A phenylalanine on a beta strand of Elongin-B, the target, lay at the heart of this site, with side chains from two loops of the starting nanobody gathered around it. All structures and binding effects described here came from computation, not from experiment.

Target sequence: MYVFLTIRRHKTTIFTDAKDSNTLFELKRIVEGILKRPPDKQQMYKDDQLLDHGKTLGECGFTSQTARPQAPATVGLAFRADEAFETLKI

Starting nanobody: EVQLVESGGGLVQTGGSLRLSCTASGSTTSLRIEGWYRQVPGTQYELVAGITLGGYTVYEDSVKGRFTISRDNAKNTLYLQMNSLKPEDTGMYYCAGPLRGGGSYSWGQGTQVTVSS

Co-folded model of the target and the binder:
């Protein structure tokens, strides 16, 4: 089942779709190609909850019913500075 | 394999308009979401506008009200209508979107937009 996502950090947005069986790590690879930050410098959020990058999108609660083509779900994104991740802003 | 080809860039005066086109060729079954990105040299790509299969659109704040994204599925063509152009809109514009979901992103070769003051 496909899920439709906006990945947002500050004013930056990435549009993508994925299968609900894909992992968050695979999303981080897409972000790496676009924003040039490796996966280990990224944290992803659903609402305010940090997501485990080893889980599938389905396991994180993204479903084809809630992440629809006409109303994509939002994945929050934060990057790591030297010692800490930045504050999440959507 | 899907190949994306941009066209419609050029030099335009401040306040002018351009219409960018992106045509997908090859297999079209993999694209369900597409966007226009721009890059200022030495920087990361920024999403300018995006459209999903279901017609949901997103625009960067600085282009809202000036740019309109649209898609013609019968022609596998993505459009960006750019009105009221400003010098800060200058950059290389790419159409792009995910290929198989979650694994890779397909990019065009880019079309240059230059807005003179």
């Amino acid at each position: 089942m496909y899920v439709f996502l906006t990945i947002r950090r500050h004013k930056t947005t990435i549009f993508t779709d994925a299968k609900d069986s894909n992992t968050l790590f695979e999303l981080k690879r897409i972000v790496e190609g676009i924003l040039k930050r490796p996966p280990d410098k990224q944290q992803m959020y659903k609402d305010d909850q940090l997501l485990d990058h080893g889980k599938t999108l389905g396991e994180c609660g993204f479903t084809s019913q809630t992440a629809r083509p006409q109303a994509p779900a939002t994945v929050g994104l934060a990057f790591r500075a030297d010692e800490a991740f930045e504050t999440l802003k959507i | 394999e899907v190949q994306l080809v941009e066209s419609g860039g050029g030099l335009v005066q401040t306040g002018g308009s351009l219409r960018l086109s992106c045509t997908a060729s090859g297999s079209t079954t993999s694209l369900r979401i597409e966007g226009w990105y721009r890059q200022v040299p030495g920087t990361q790509y920024e999403l300018v506008a995006g459209i999903t299969l279901g017609g949901y659109t997103v625009y960067e704040d600085s282009v809202k009200g000036r740019f309109t994204i649209s898609r013609d599925n019968a022609k596998n063509t993505l459009y960006l209508q750019m009105n009221s152009l400003k010098p800060e809109d200058t950059g290389m514009y790419y159409c792009a979107g995910p290929l198989r979901g979650g694994g890779s992103y397909s990019w065009g070769q880019g079309t240059q937009v230059t807005v003179s003051s």

That phenylalanine was the target's F15. The site also took in strand residues Y2, F4, T16 and D17, helical I30 and I34, and a loop carrying P69, Q70 and P72. Numbering runs sequentially along each chain and follows no antibody scheme.

## Variant 1: Y56H

The binder's Y56, in CDR2, rested against target F15, Q70 and P72. Changing it to histidine was predicted to weaken binding, and the starting design remained the current lead. No reliable bound structure emerged, so it is only a guess that the smaller ring covered this patch less well.

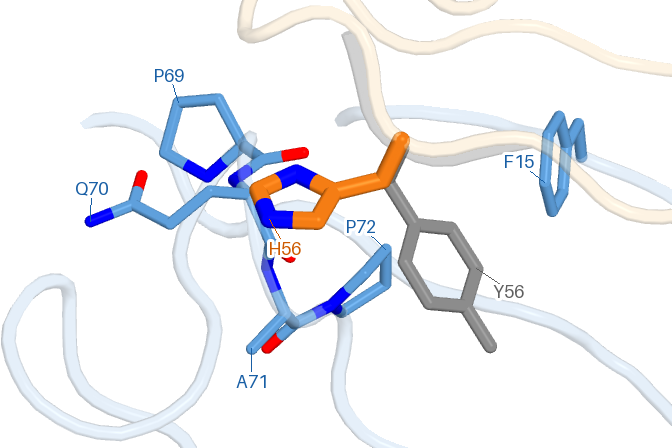
Y56H laid onto the starting pose near F15, P69, Q70 and P72, with the old side chain gray, the new one orange and target residues blue. Each close-up shows one of several predicted models, with close polar atoms joined by dashes; the description keeps to bonds found in a majority of the models.

## Variant 2: G103L

G103L added a side chain to a CDR3 glycine that only grazed target I30. Predicted binding was about the same, and the edit was left behind. The leucine reached target N22 and E26, and binder D61 formed a salt bridge with target K11, but these contacts brought no clear benefit.

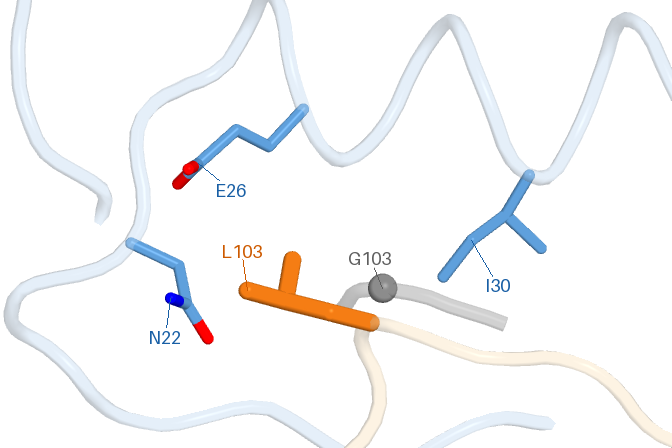
G103L beside target N22, E26 and I30.

## Variant 3: I33N, G50P, G103R and Y105I

In CDR1, I33 lay against target F15, T16 and D17, while the binder's G50 and G103 brushed F15 and I30, respectively. In CDR3, Y105 hydrogen-bonded to the F15 backbone and leaned on I30 and I34.

Editing all four brought a large predicted loss, and the set was dropped. The nanobody could not be placed with confidence. A polar group beside F15 or a proline straining the backbone might have contributed, but no edit could be singled out.

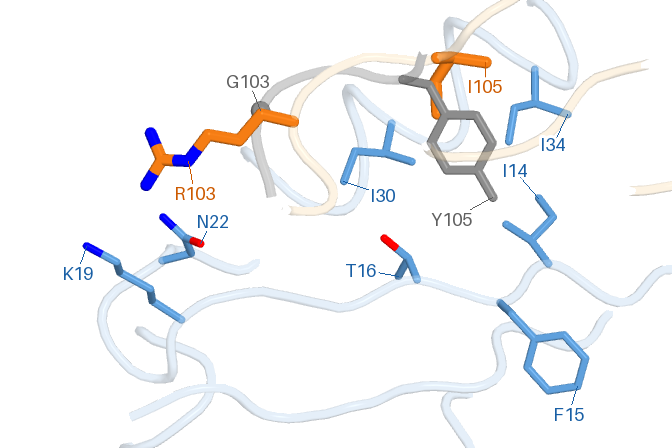
Y105I and G103R with target residues including F15, N22, I30 and I34.

## Variant 4: I33V, Y56H, V58I and Y105F

These conservative edits surrounded target F15. The binder's I33, Y56 and V58 all pressed against it, and Y105 hydrogen-bonded to its backbone. Together the edits were predicted to strengthen binding, and this variant became the current lead.

V33 kept the isoleucine's contacts and added target F4. H56 sat against P69 and Q70, while I58 touched F15 and P72, the residues that position 56 had given up. F105 lost the hydrogen bond and settled against I14, T16 and I34. The larger I58 may have compensated for a histidine that was unfavorable alone, though the credit belongs to the set.

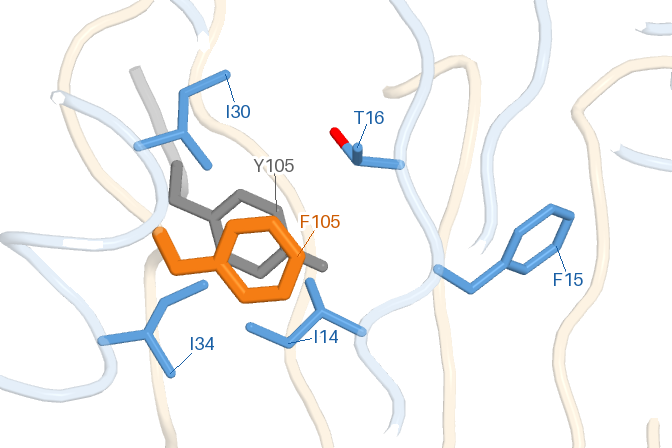
Y105F among target I14, F15, T16, I30 and I34.

## Variant 5: G103L

G103L was tried on the new lead, where the glycine still only skimmed target I30. This time it gave a predicted gain and was kept. L103 lay against target E26, while binder F105 lost touch with T16. The leucine may have covered the glutamate's nonpolar stem, but it also met E26 in variant 2, so that contact does not explain the difference.

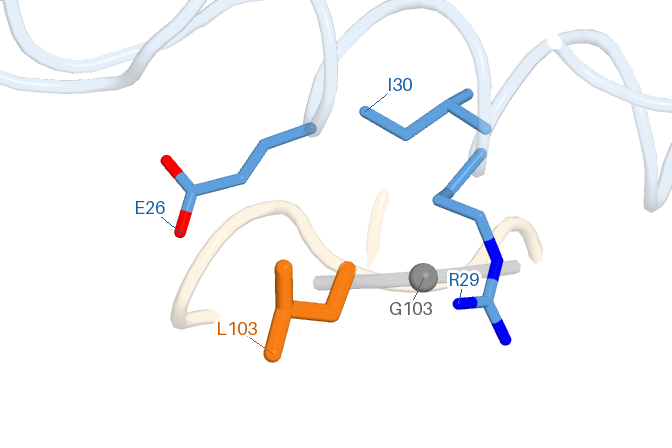
G103L near target E26, R29 and I30.

## Variant 6: T52G and G102L

T52, in CDR2, nestled against target F4, F15 and P69, whereas G102, in CDR3, hardly reached I30. With both edited, predicted binding was much weaker, and neither edit was retained.

G52 made only glancing contact, and L102 found no lasting partner. Binder L103 gained target A18, but the binder's R32, Y37 and Q44 lost contacts with D17, I14 and R9, respectively. Removing the threonine probably left a gap, and CDR3 may also have needed its flexible glycine.

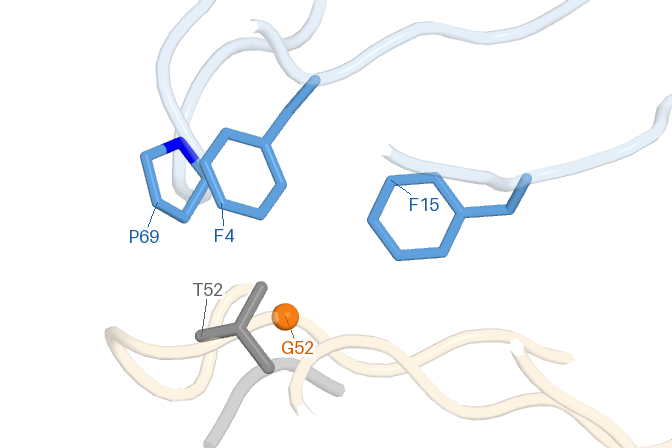
T52G facing target F4, F15 and P69.

## Variant 7: R32L

R32L replaced a CDR1 arginine that formed a salt bridge with target D17, hydrogen-bonded to Y2, and lay along both of them and F4. The edit was expected to hurt and was set aside. Leucine touched only Y2 and D17, though binder F105 regained T16. In this setting, the remaining packing apparently did not make up for the lost polar bonds.

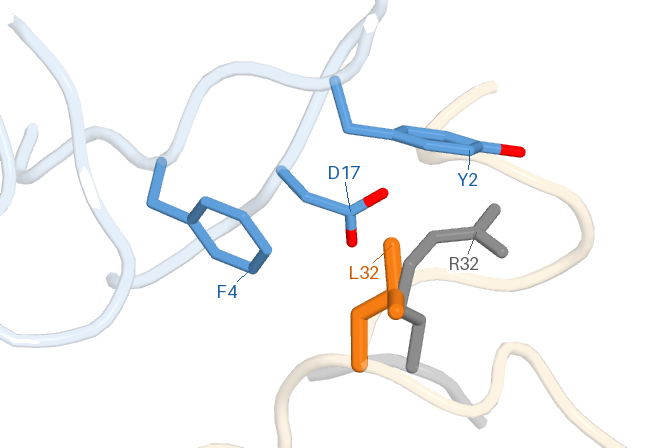
R32L beside target Y2, F4 and D17.

## Variant 8: P98K

P98K put lysine in place of a CDR3 proline resting on target T16. It was predicted to be harmless but no real help, so proline stayed. K98 made a salt bridge with target D17 and binder F105 picked up T16 and I30, while binder R32 lost its hydrogen bond to Y2. The gains and losses may have cancelled.

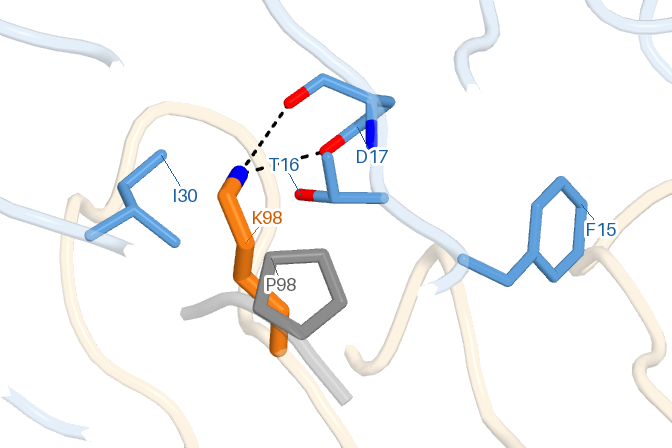
P98K with target F15, T16, D17 and I30.

## Variant 9: L31F and E34M

Both edits fell in CDR1, where L31 had no consistent target contact and E34 just brushed target F15. The pair was predicted to be helpful and joined the current lead.

Neither new side chain touched the target more than the old one had. Elsewhere, binder F105 gained T16 and I30, and binder Q44 lost its hydrogen bond to R9. An indirect effect on how the loops sat is plausible, but the two edits were never separated.

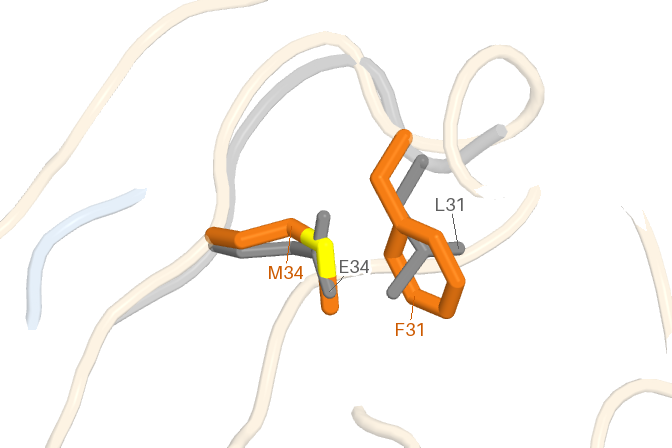
E34M and L31F, with no target residue near enough to be drawn.

## Variant 10: F105L

The binder's F105 now spanned target I14 and T16 on the strand and I30 and I34 on the helix. Swapping it for leucine was predicted to weaken binding sharply, and phenylalanine stayed. L105 reached only I34. Although hydrophobic, leucine was probably too small to bridge strand and helix as the ring had.

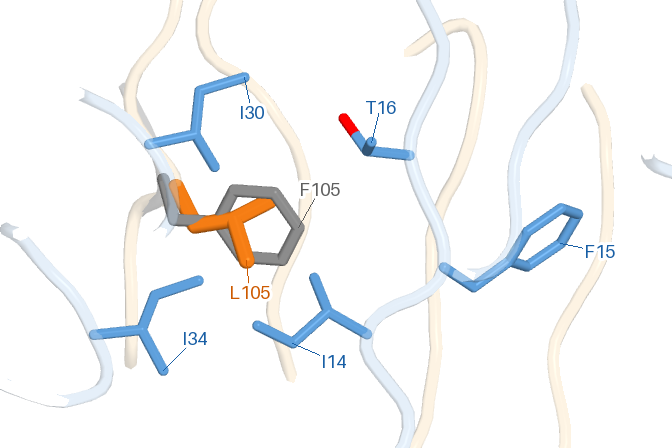
F105L among target I14, F15, T16, I30 and I34.

## Variant 11: R32L

R32L returned, now alongside F31 and M34. The binder's arginine still held its salt bridge to target D17 and hydrogen bond to Y2, but no longer lay against F4. Predicted binding was stronger with leucine, and the edit was carried forward.

L32 touched Y2, F4 and D17, and binder R100 came to rest on Y2. In variant 7 this edit had lost the F4 contact, whereas here it gained it. That hydrophobic packing may explain why the same edit had opposite effects.

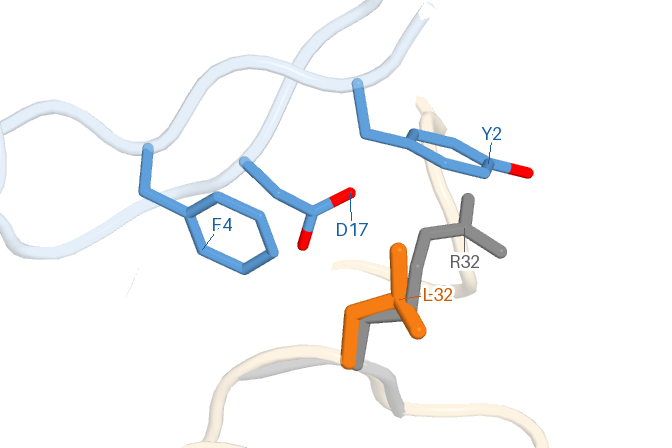
R32L against target Y2, F4 and D17.

## Variant 12: L32K, I58M, P98G and L103T

Before these edits, binder L32 covered target Y2, F4 and D17, while I58 met F15 and P72, P98 met T16, and L103 met E26. The combination produced a large predicted loss and was discarded.

K32 kept the same partners and M58 added target T6, but G98 and T103 scarcely reached the target, and binder R100 left Y2. A looser CDR3 is one reasonable reading, though any of the edits could have contributed.

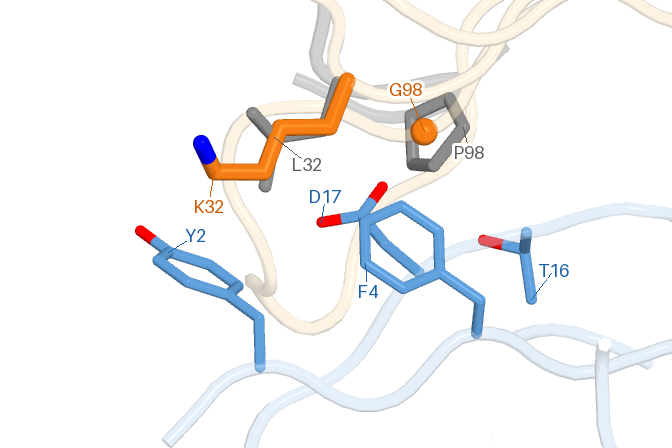
L32K and P98G near target Y2, F4, T16 and D17.

## Variant 13: P98D

P98D exchanged the proline on target T16 for aspartate. It was predicted to be very harmful, leaving the current lead unchanged. D98 hydrogen-bonded to T16 but brought its negative charge close to target D17. Since lysine had been tolerated here in an earlier lead, repulsion is a likelier cause than the loss of proline.

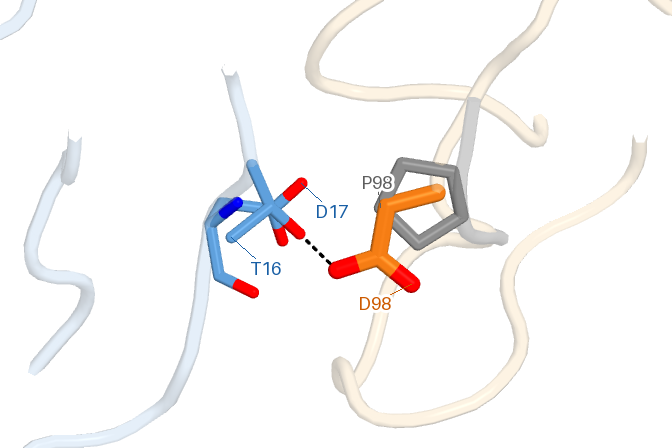
P98D next to target T16 and D17.

## Variant 14: L103I and S104Y

In CDR3, L103 leaned on target E26 and S104 lightly touched I30. Editing both was expected to hurt, and the pair was not adopted. I103 lost E26 and only grazed I30, while Y104 made no stable contact. Isoleucine branches closer to the backbone and may have fitted less well, although the tyrosine could share the blame.

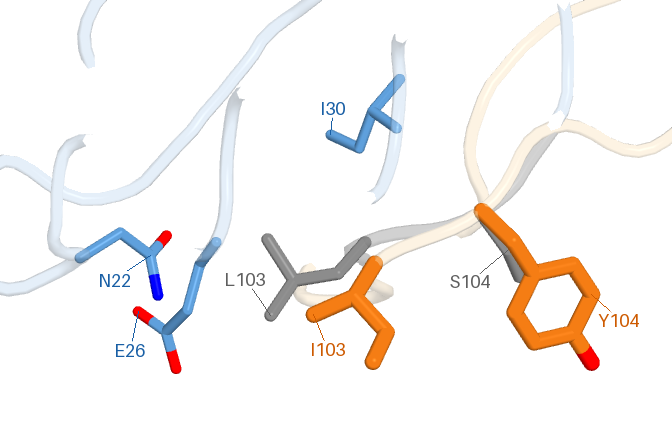
L103I and S104Y with target N22, E26 and I30.

## Variant 15: L32W, I58K, G102D and F105L

These edits spanned all three CDRs. Binder L32 sat on target Y2, F4 and D17, I58 sat on F15 and P72, G102 skimmed I30, and F105 bridged strand and helix. Predicted binding was far weaker, and the current lead stood.

There was no trustworthy pose to inspect. F105L alone had already caused a large predicted loss, so this variant said little about the other edits.

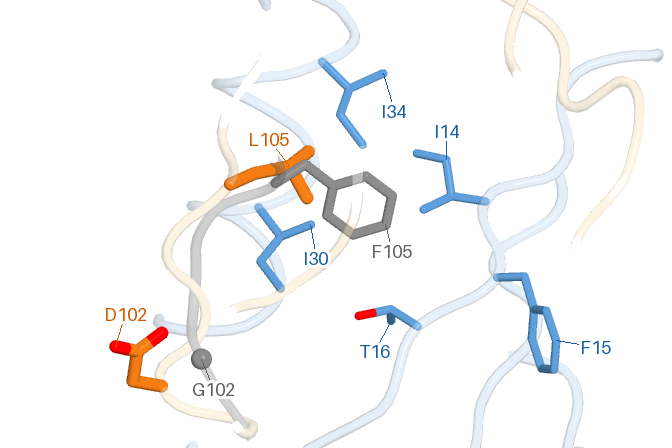
F105L and G102D near target I14, F15, T16, I30 and I34.

## Variant 16: F105L

F105L was tried alone in the lead carrying L32, where the ring still contacted target I14, T16, I30 and I34. The predicted loss was again large, and the edit was rejected. Leucine once more held only I34, supporting the idea that this space needs a broad side chain.

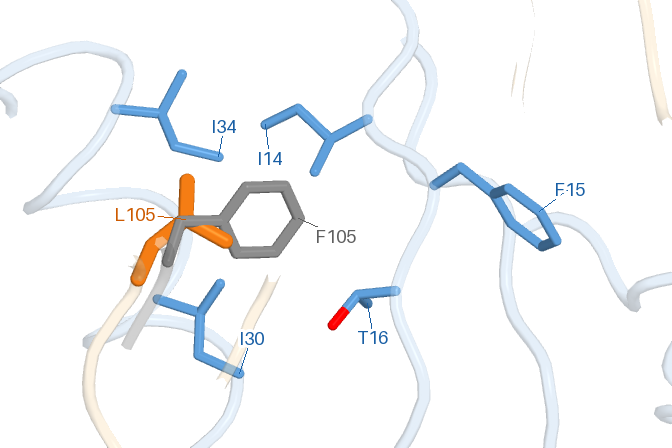
F105L beside target I14, F15, T16, I30 and I34.

## What Elongin-B wants from a binder

The best design overall was variant 11, with far stronger predicted binding than the start and a confidently modelled interface. It carried L31F, R32L, I33V, E34M, Y56H, V58I, G103L and Y105F.

Final nanobody: EVQLVESGGGLVQTGGSLRLSCTASGSTTSFLVMGWYRQVPGTQYELVAGITLGGHTIYEDSVKGRFTISRDNAKNTLYLQMNSLKPEDTGMYYCAGPLRGGLSFSWGQGTQVTVSS

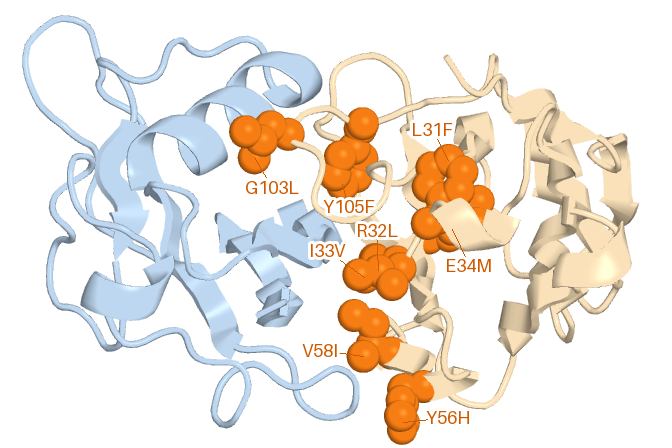
The whole final complex, with the target pale blue, the binder pale orange and side chains that differ from the start as orange spheres.

The predictions favored a largely hydrophobic collar around target F15, built from the binder's V33, L47, T52 and I58, with framework Y37 hydrogen-bonding to the F15 backbone and H56 meeting the nearby target loop. The clearest preference was for phenylalanine over leucine at binder position 105, spanning the target's strand and helix, with W107 also resting on I34.

Leucine was favored at binder position 103, against E26, and at position 32, against Y2 and F4. Each gave a predicted gain only after other edits were in place, so an edit can deserve another try once its surroundings change.

The predictions argued against a smaller side chain at position 105 and a negative charge at position 98, beside target D17. Less certainly, because those edits came in groups, they also disfavored stripping T52 or P98 down to glycine and placing asparagine at 33 or lysine at 58, next to F15.